Designing a minibinder against a bacterial MarR family regulator

The chosen site on this bacterial MarR family transcriptional regulator posed a problem of mixed chemistry. Its mostly helical surface interleaved acidic and basic side chains with small nonpolar patches, so a binder had to cover exposed carbon while accommodating the charges beside it. All structures and binding outcomes here were computed, and none was measured in an assay.

Target sequence: MSITKDEVQTLTSRLDLLIAKGAREYKDWNQKHGLTDYRSVILYELLLHTRLTQKQIVERTNLPKQSINKGILQLRDEGYLTLEQDEKDNRVKYCFLTEEGEEYARVKIQPLLDIEEKIIMKMGKKKIEQLNELLEEWNLNFKKYKDEE

Starting binder, 77 residues: SKKLELVEQVTAAVNAAMSVAENNGFDTSEVEEIRESFEKSVKLFESLEDDDPMDIFILTGDLLAAEKVLARLRRQQ

Predicted complex (target, then binder):
């Protein structure tokens, strides 16, 4: 079974465009709700995960470390999060939402979580699980072939 | 800026793809969809002078899509 260069480019160009469109929709939503993308992602992650290191936030978001660091410090200066040093390694700092930060994040981010819930309800759990499996399969194959170069 | 460079590259790729399709009587709907996406992206950006990583990610997707369509159309002519 063979696949042509035109078929490869058609399939992958569609994938590229759909990914870009999805990212743009999230950015549009963020702007309309008074959020930068960095604030939105940091608040989203800390609302869903009680505490995270700066490194964990960078790894989970795949955004530049410098931009995440700046967003964390801005939120801290506004009173929405605190940094606490690890007792064993004082170079490791955990990010926590303050009580005020948790309320702020819930007000700002819950409507986004509600949208995601509505999408899952509309499409159905099985389709979302299949989408996740396909994305994971693509990523595993990309890593495999990239590493075999 | 990197963002401005990408805007110029997407513009060039979309224009080239549209020209190839029109000159050869090929369907233009795929190129038109990419152009619409790109135009919405640029309208959404607060500035073309910064290197906002999310904007660069979005533009990179637009660029890759446009370049792949252009390459395909050129092989078909």
């Amino acid at each position: 079974m063979s696949i042509t260069k035109d078929e490869v480019q058609t399939l992958t160009s569609r994938l590229d465009l759909l990914i870009a469109k999805g990212a743009r929709e999230y950015k549009d939503w963020n702007q309309k709700h008074g959020l930068t993308d960095y604030r939105s992602v940091i608040l989203y992650e800390l609302l869903l995960h009680t505490r995270l290191t700066q490194k964990q936030i960078v790894e989970r978001t795949n955004l530049p470390k410098q931009s995440i660091n700046k967003g964390i410090l801005q939120l801290r200066d506004e009173g929405y999060l605190t940094l606490e040093q690890d007792e064993k390694d004082n170079r490791v700092k955990y990010c926590f939402l303050t009580e005020e930060g948790e309320e702020y994040a819930r007000v700002k981010i819950q409507p986004l979580l509600d949208i995601e819930e509505k999408i899952i309800m509309k499409m159905g759990k099985k389709k979302i699980e299949q989408l996740n499996e396909l994305l994971e399969e693509w990523n595993l194959n990309f890593k495999k072939y990239k590493d075999e170069e | 800026s990197k963002k401005l460079e990408l805007v110029e590259q997407v513009t060039a790729a979309v224009n080239a793809a549209m020209s190839v399709a029109e000159n050869n009587g090929f369907d233009t709907s795929e190129v038109e969809e990419i152009r619409e996406s790109f135009e919405k992206s640029v309208k959404l950006f607060e500035s073309l002078e910064d290197d906002d990583p999310m904007d660069i990610f979005i533009l990179t997707g637009d660029l890759l899509a446009a370049e792949k369509v252009l390459a395909r159309l050129r092989r078909q002519q």

In the starting model, the binder's second helix lay along the target from Ser13 to Gln31, and its third ran back from the target's Tyr38 to Lys5. This design was the first lead, and each step mutated the current lead.

Step 1 put tyrosine in place of the binder's Glu46, threonine in place of Lys68, asparagine in place of Ala71 and isoleucine in place of Arg75. Once these were introduced, predicted binding weakened greatly. No reliable pose emerged. In the third helix, Lys68 had formed a salt bridge with the target's Asp16, and Arg75 with the target's Asp6, which short, neutral replacements could not reproduce.

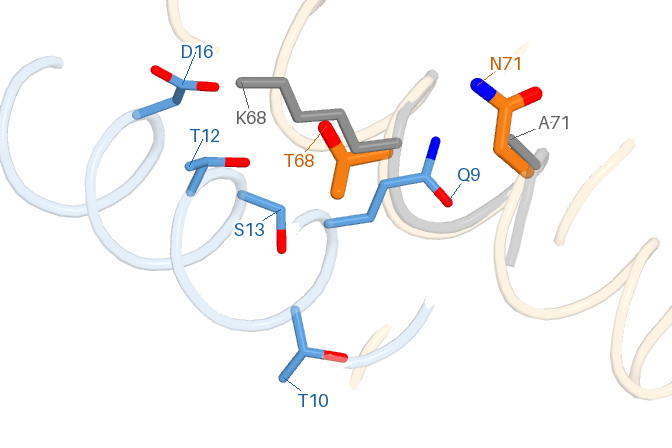
Threonine in place of Lys68 and asparagine in place of Ala71, overlaid on the earlier pose near target Gln9, Thr12 and Asp16, with old side chains gray, new ones orange and target residues blue. In every panel, a dashed line is a polar contact in that particular model; the text follows the consensus of the predictions, so the two can differ.

With methionine in place of Asp52 and tyrosine in place of Arg75, the computed verdict for step 2 was severe impairment. The binder could not be placed with confidence. Removing loop residue Asp52 should have eased repulsion from the target's Asp37, but losing Arg75's salt bridge may have outweighed that.

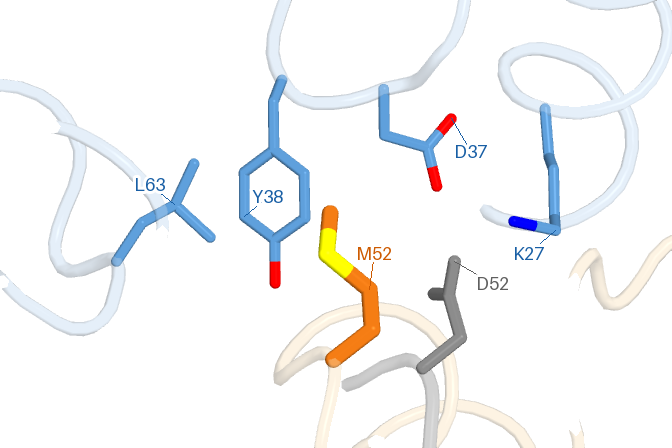
Methionine in place of Asp52, with target Lys27, Asp37 and Tyr38.

In step 3, glutamate in place of Ser41 and tyrosine in place of each of Leu44, Asp52 and Ala65 pushed predicted binding far downward. The pose was uncertain. Binder Ala65 had sat against the target's Ser13 and Leu17, and Leu44 against the target's Arg24 and Asp28, so rings may have crowded either spot.

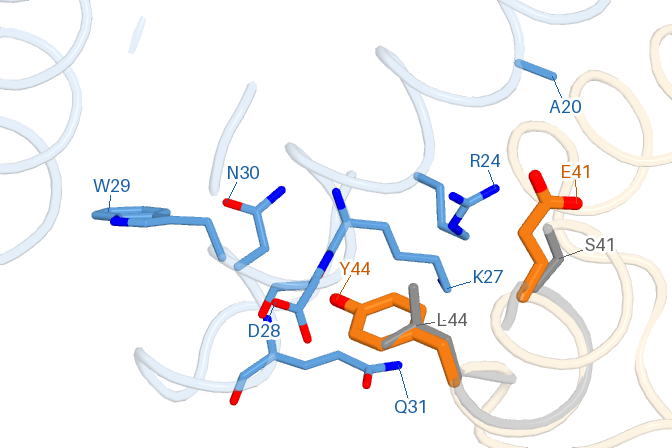
Tyrosine in place of Leu44 and glutamate in place of Ser41, overlaid on the earlier pose near target Arg24, Asp28 and Gln31.

For step 4, alanine in place of Ser37 and tyrosine in place of Asp62 were predicted to bind better than the current lead. In the third helix, Asp62 had only grazed the target's Leu17 and Ala20, whereas tyrosine rested on both, plausibly a better cover for that nonpolar patch. Ala37 gave up serine's side-chain hydrogen bond to the target's Arg24 but kept a backbone one. Both mutations were carried forward.

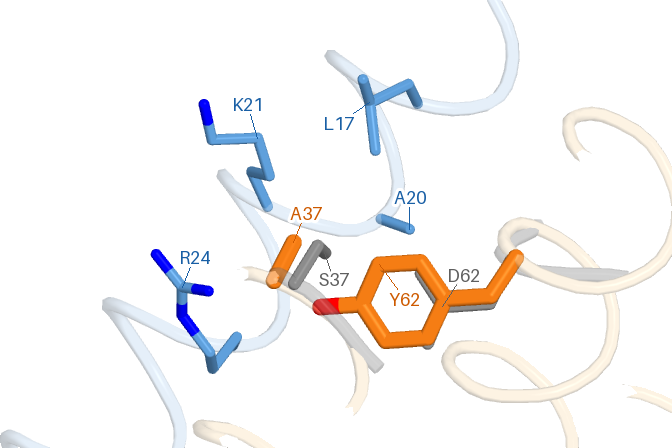
Alanine in place of Ser37 and tyrosine in place of Asp62, with target Leu17, Ala20, Lys21 and Arg24.

Against the current lead, isoleucine in place of Glu33 and arginine in place of Ala71 likely lost heavily on predicted binding in step 5. From the second helix, Glu33 had bridged the target's Arg14 and Lys21, while isoleucine merely brushed the target's Leu17. Position 71 stayed marginal, which pointed to the lost salt bridges as the probable cost.

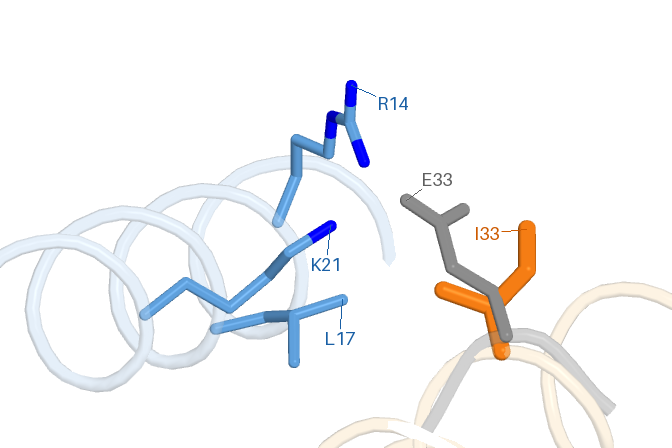
Isoleucine in place of Glu33, with target Arg14, Leu17 and Lys21.

Step 6 put tyrosine in place of both Phe57 and Ala65, leucine in place of Arg72 and alanine in place of Arg75. Once these were in, the modelled interaction weakened sharply. No dependable pose remained. The arginines had hydrogen-bonded to the target's Thr10 and Gln9, which nonpolar side chains could not do, and tyrosine again occupied the close contact at position 65.

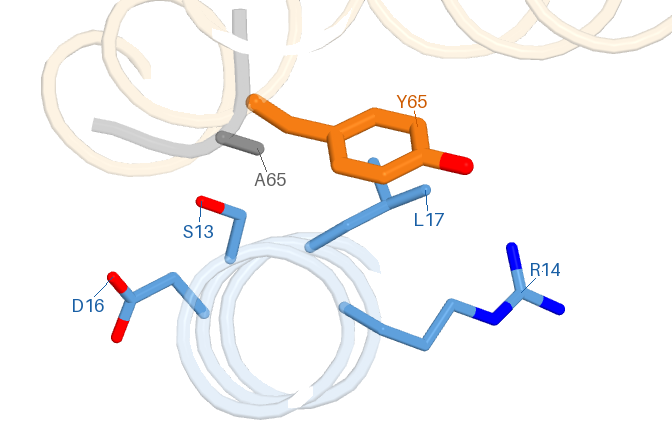
Tyrosine in place of Ala65, with target Ser13, Asp16 and Leu17.

With leucine in place of Phe45, glutamate in place of Asp52, asparagine in place of Pro53 and glycine in place of Ala65, the predicted verdict for step 7 was impairment. Glycine lost contact with the target's Leu17, and asparagine with the target's Tyr38. Glu52 dropped a salt bridge to the target's Lys27, although binder Asp50 picked one up. Thinner nonpolar packing may explain the decline.

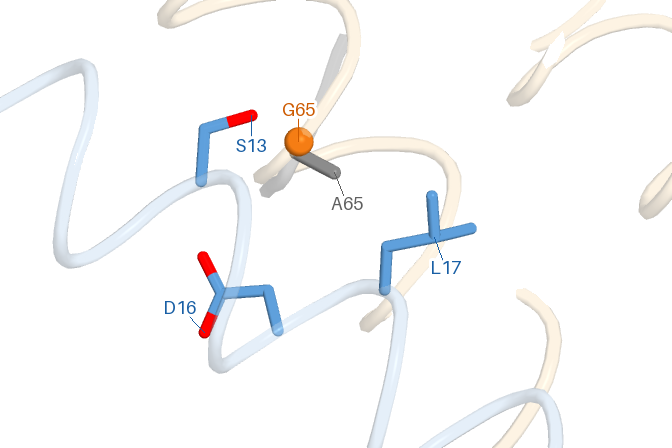
Glycine in place of Ala65, with target Ser13, Asp16 and Leu17.

In step 8, serine in place of Glu33, tryptophan in place of Leu44, leucine in place of Phe57 and asparagine in place of Tyr62 drove computed binding steeply downward. The arrangement of the complex was unclear. The mutations removed Glu33's charge, Tyr62's ring and the ring that had covered the target's Ile19 and Ala23, so no single cause stood out.

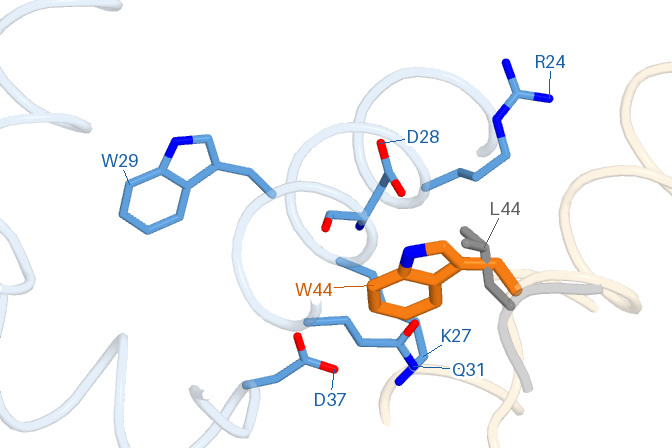
Tryptophan in place of Leu44, overlaid on the earlier pose near target Arg24, Asp28 and Gln31.

For step 9, tyrosine in place of Leu44 and asparagine in place of Asp55 compared worse with the current lead in prediction. At the end of the second helix, tyrosine only skimmed the target's Arg24, Asp28 and Gln31, which leucine had engaged. Asn55 still touched the target's Lys27 but lacked the salt bridge. Either loss could have mattered.

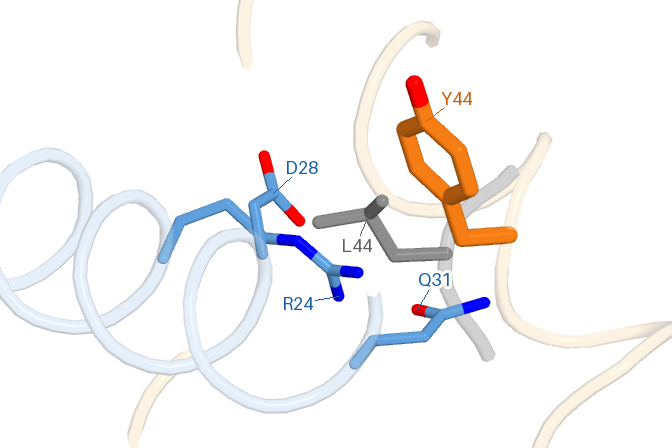
Tyrosine in place of Leu44, with target Arg24, Asp28 and Gln31.

Step 10 put alanine in place of the binder's Ser19, tryptophan in place of Ala37, phenylalanine in place of Met54 and serine in place of Leu64. Against the current lead, this likely won on predicted binding. Methionine had touched only the target's Asp37, while Phe54 also reached the target's Tyr38, Val41 and Leu63, a patch well suited to a ring. Trp37 spread across the target's Lys21, Arg24 and Glu25, whose long side chains offered carbon to lie on. Ser64 added a hydrogen bond to the target's Asp16, and Ala19 made no lasting contact. All four were carried forward, their separate contributions unknown.

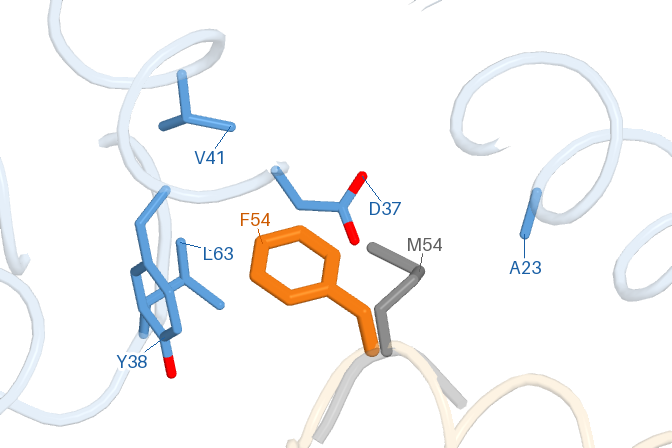
Phenylalanine in place of Met54, with target Asp37, Tyr38, Val41 and Leu63.

Once step 11 introduced glutamine in place of Glu46 and glutamate in place of Arg72, the predicted interaction weakened. Position 46 stayed peripheral. Glu72 kept the hydrogen bond to the target's Thr10 but no longer lay against the target's Asp6, an acidic neighbour that probably favored a positive charge.

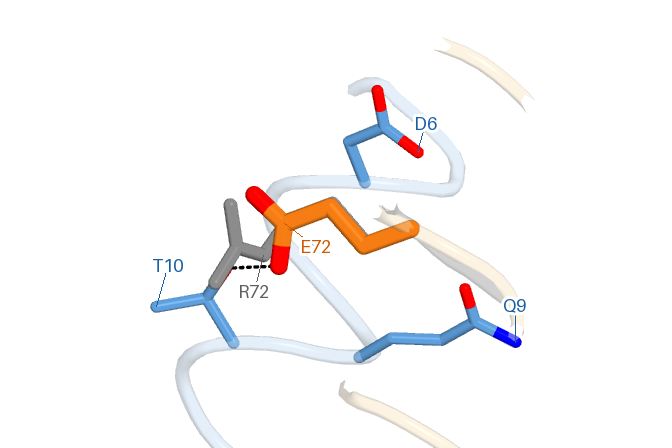
Glutamate in place of Arg72, with target Asp6, Gln9 and Thr10.

With histidine in place of Phe45 and lysine in place of Tyr62, the computed verdict for step 12 was major impairment. No trustworthy pose was found. Phe45 had leaned on the target's Lys27, and Tyr62 on the target's Leu17 and Ala20. More polar replacements presumably made poorer covers for that carbon.

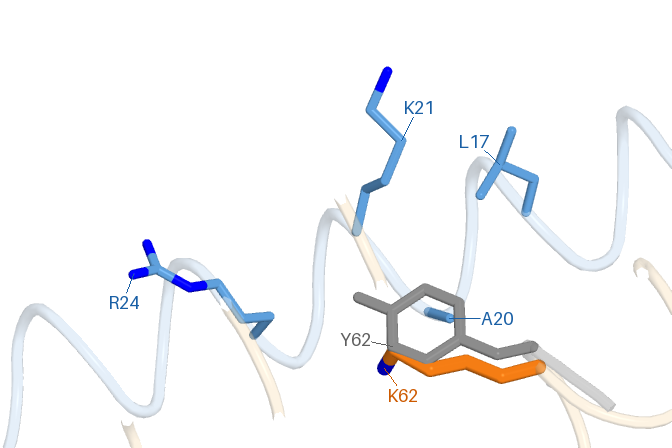
Lysine in place of Tyr62, overlaid on the earlier pose near target Leu17, Ala20, Lys21 and Arg24.

In step 13, methionine in place of Glu33 and glutamate in place of Asp55 sent predicted binding far downward. The binder's position was unresolved. Methionine could not pair with the target's Arg14 and Lys21. Glu55 kept its charge, though its extra length may have fitted poorly between the target's Lys27 and Asp37.

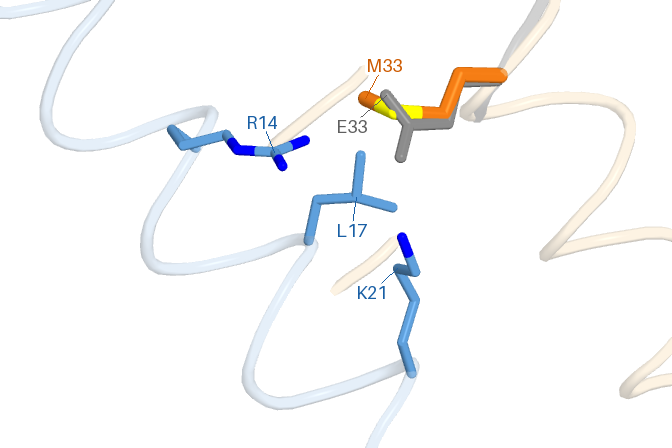
Methionine in place of Glu33, overlaid on the earlier pose near target Arg14, Leu17 and Lys21.

Step 14, with aspartate in place of Trp37, glutamine in place of Lys40, alanine in place of Ser41 and asparagine in place of Leu44, was computed to be far worse than the current lead. Asp37 gained a salt bridge to the target's Arg24, Asn44 hydrogen-bonded to the target's Asp28, and Gln40 removed a repulsion. Yet the broad packing of tryptophan and leucine was gone, and exposed polar bonds, which compete with water, apparently could not compensate.

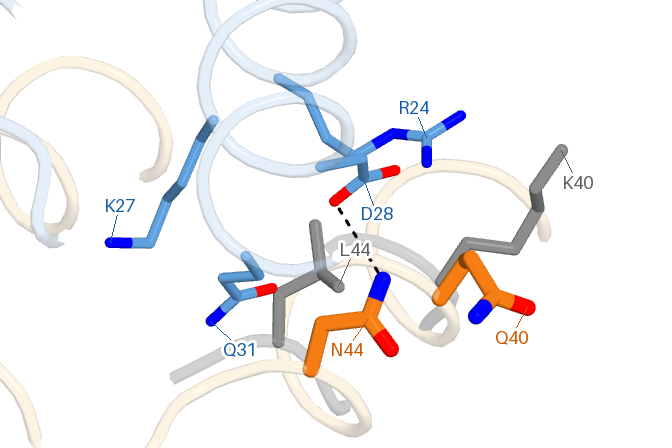
Asparagine in place of Leu44 and glutamine in place of Lys40, with target Arg24, Lys27, Asp28 and Gln31.

Step 15 put tyrosine in place of Leu44, isoleucine in place of Phe45, histidine in place of Phe54 and glutamate in place of Ala71. Against the current lead, it likely lost by a wide margin on modelled binding. His54 hydrogen-bonded to the target's Asp37 but left the target's Tyr38, Val41 and Leu63, and positions 44 and 45 also shed their packing. Glu71's new hydrogen bond to the target's Gln9 seemingly counted for less than the lost coverage.

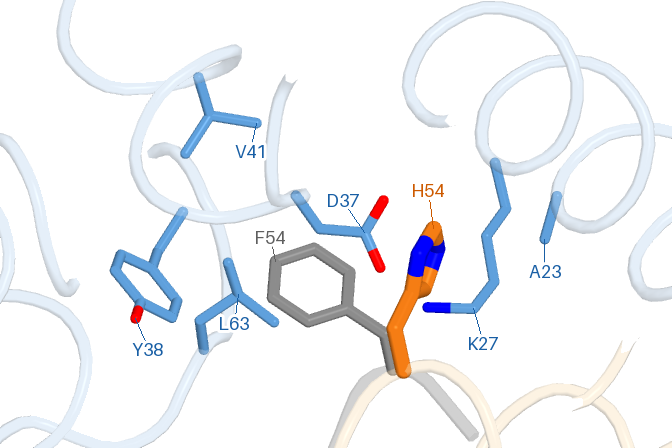
Histidine in place of Phe54, with target Asp37, Tyr38, Val41 and Leu63.

Once step 16 introduced glutamine in place of Trp37 and leucine in place of Pro53, predicted binding weakened. Glutamine reached the target's Leu17 and hydrogen-bonded to the target's Arg24, but no longer packed against that arginine or the target's Glu25. Leu53 kept contact with the target's Pro64 and lost the target's Tyr38. Both losses may have contributed.

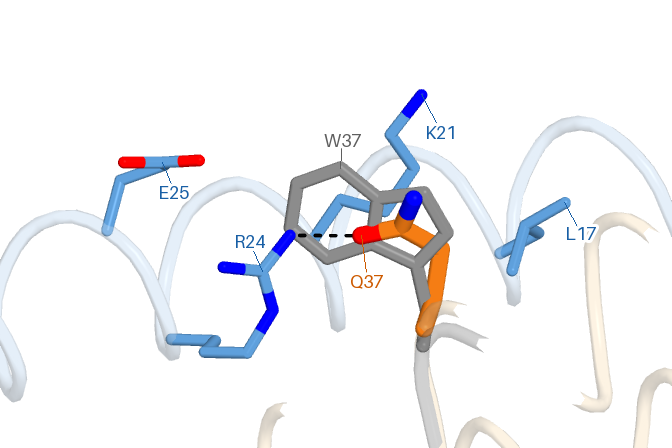
Glutamine in place of Trp37, with target Leu17, Lys21, Arg24 and Glu25.

With tyrosine in place of Asp55 and lysine in place of Arg72, the predicted verdict for step 17 was severe impairment. The model gave no convincing pose. Tyrosine could not preserve the salt bridge to the target's Lys27, and lysine, though still positive, may not have matched arginine's reach to the target's Asp6 and Thr10.

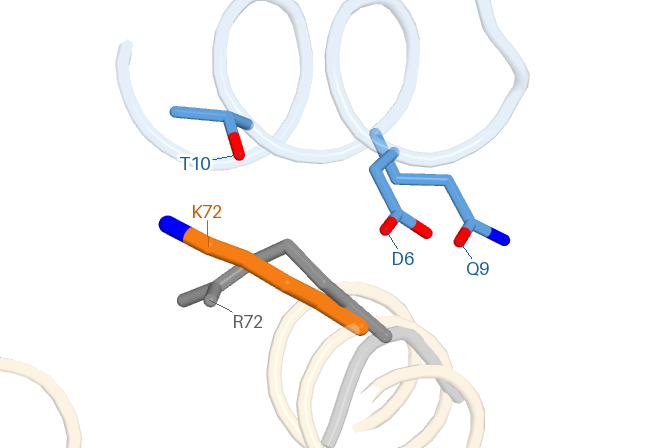
Lysine in place of Arg72, overlaid on the earlier pose near target Asp6, Gln9 and Thr10.

The best design overall came from step 10 and differed from the start at Ala19, Trp37, Phe54, Tyr62 and Ser64. It was predicted to bind far better than the start, with a confidently modelled interface.

Final binder sequence: SKKLELVEQVTAAVNAAMAVAENNGFDTSEVEEIREWFEKSVKLFESLEDDDPFDIFILTGYLSAAEKVLARLRRQQ

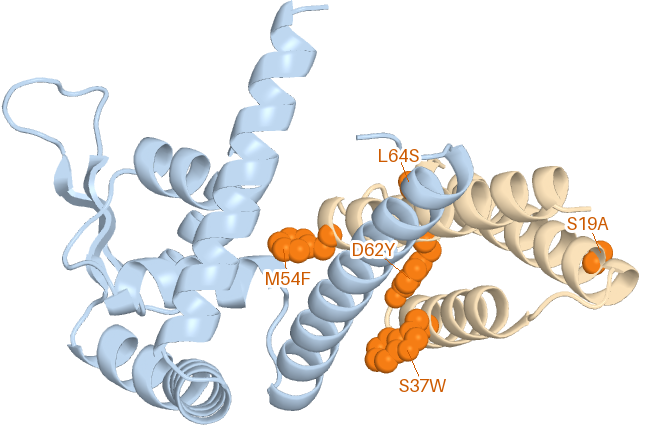
The whole final complex, with the target pale blue, the binder pale orange and side chains that differ from the start as orange spheres.

Because mutations always came in groups, the preferences at single positions remained inferences. The predictions favored aromatic rings at binder position 37 over the target's Lys21, Arg24 and Glu25, at 54 against the target's Tyr38, Val41 and Leu63, and at 62 over the target's Leu17 and Ala20. They also favored keeping the binder's Leu44, Phe45, Pro53 and Phe57 for packing and a small alanine at 65, while Ser64 offered the target's Asp16 a hydrogen bond.

Around that packing, the predictions favored matched charges: binder Glu33 for the target's Arg14 and Lys21, Asp55 for the target's Lys27, Lys68 for the target's Asp16, and Arg72 and Arg75 near the target's Asp6. They disfavored removing those charges, placing bulky rings at binder positions 44 or 65, and trading broad packing for isolated polar bonds.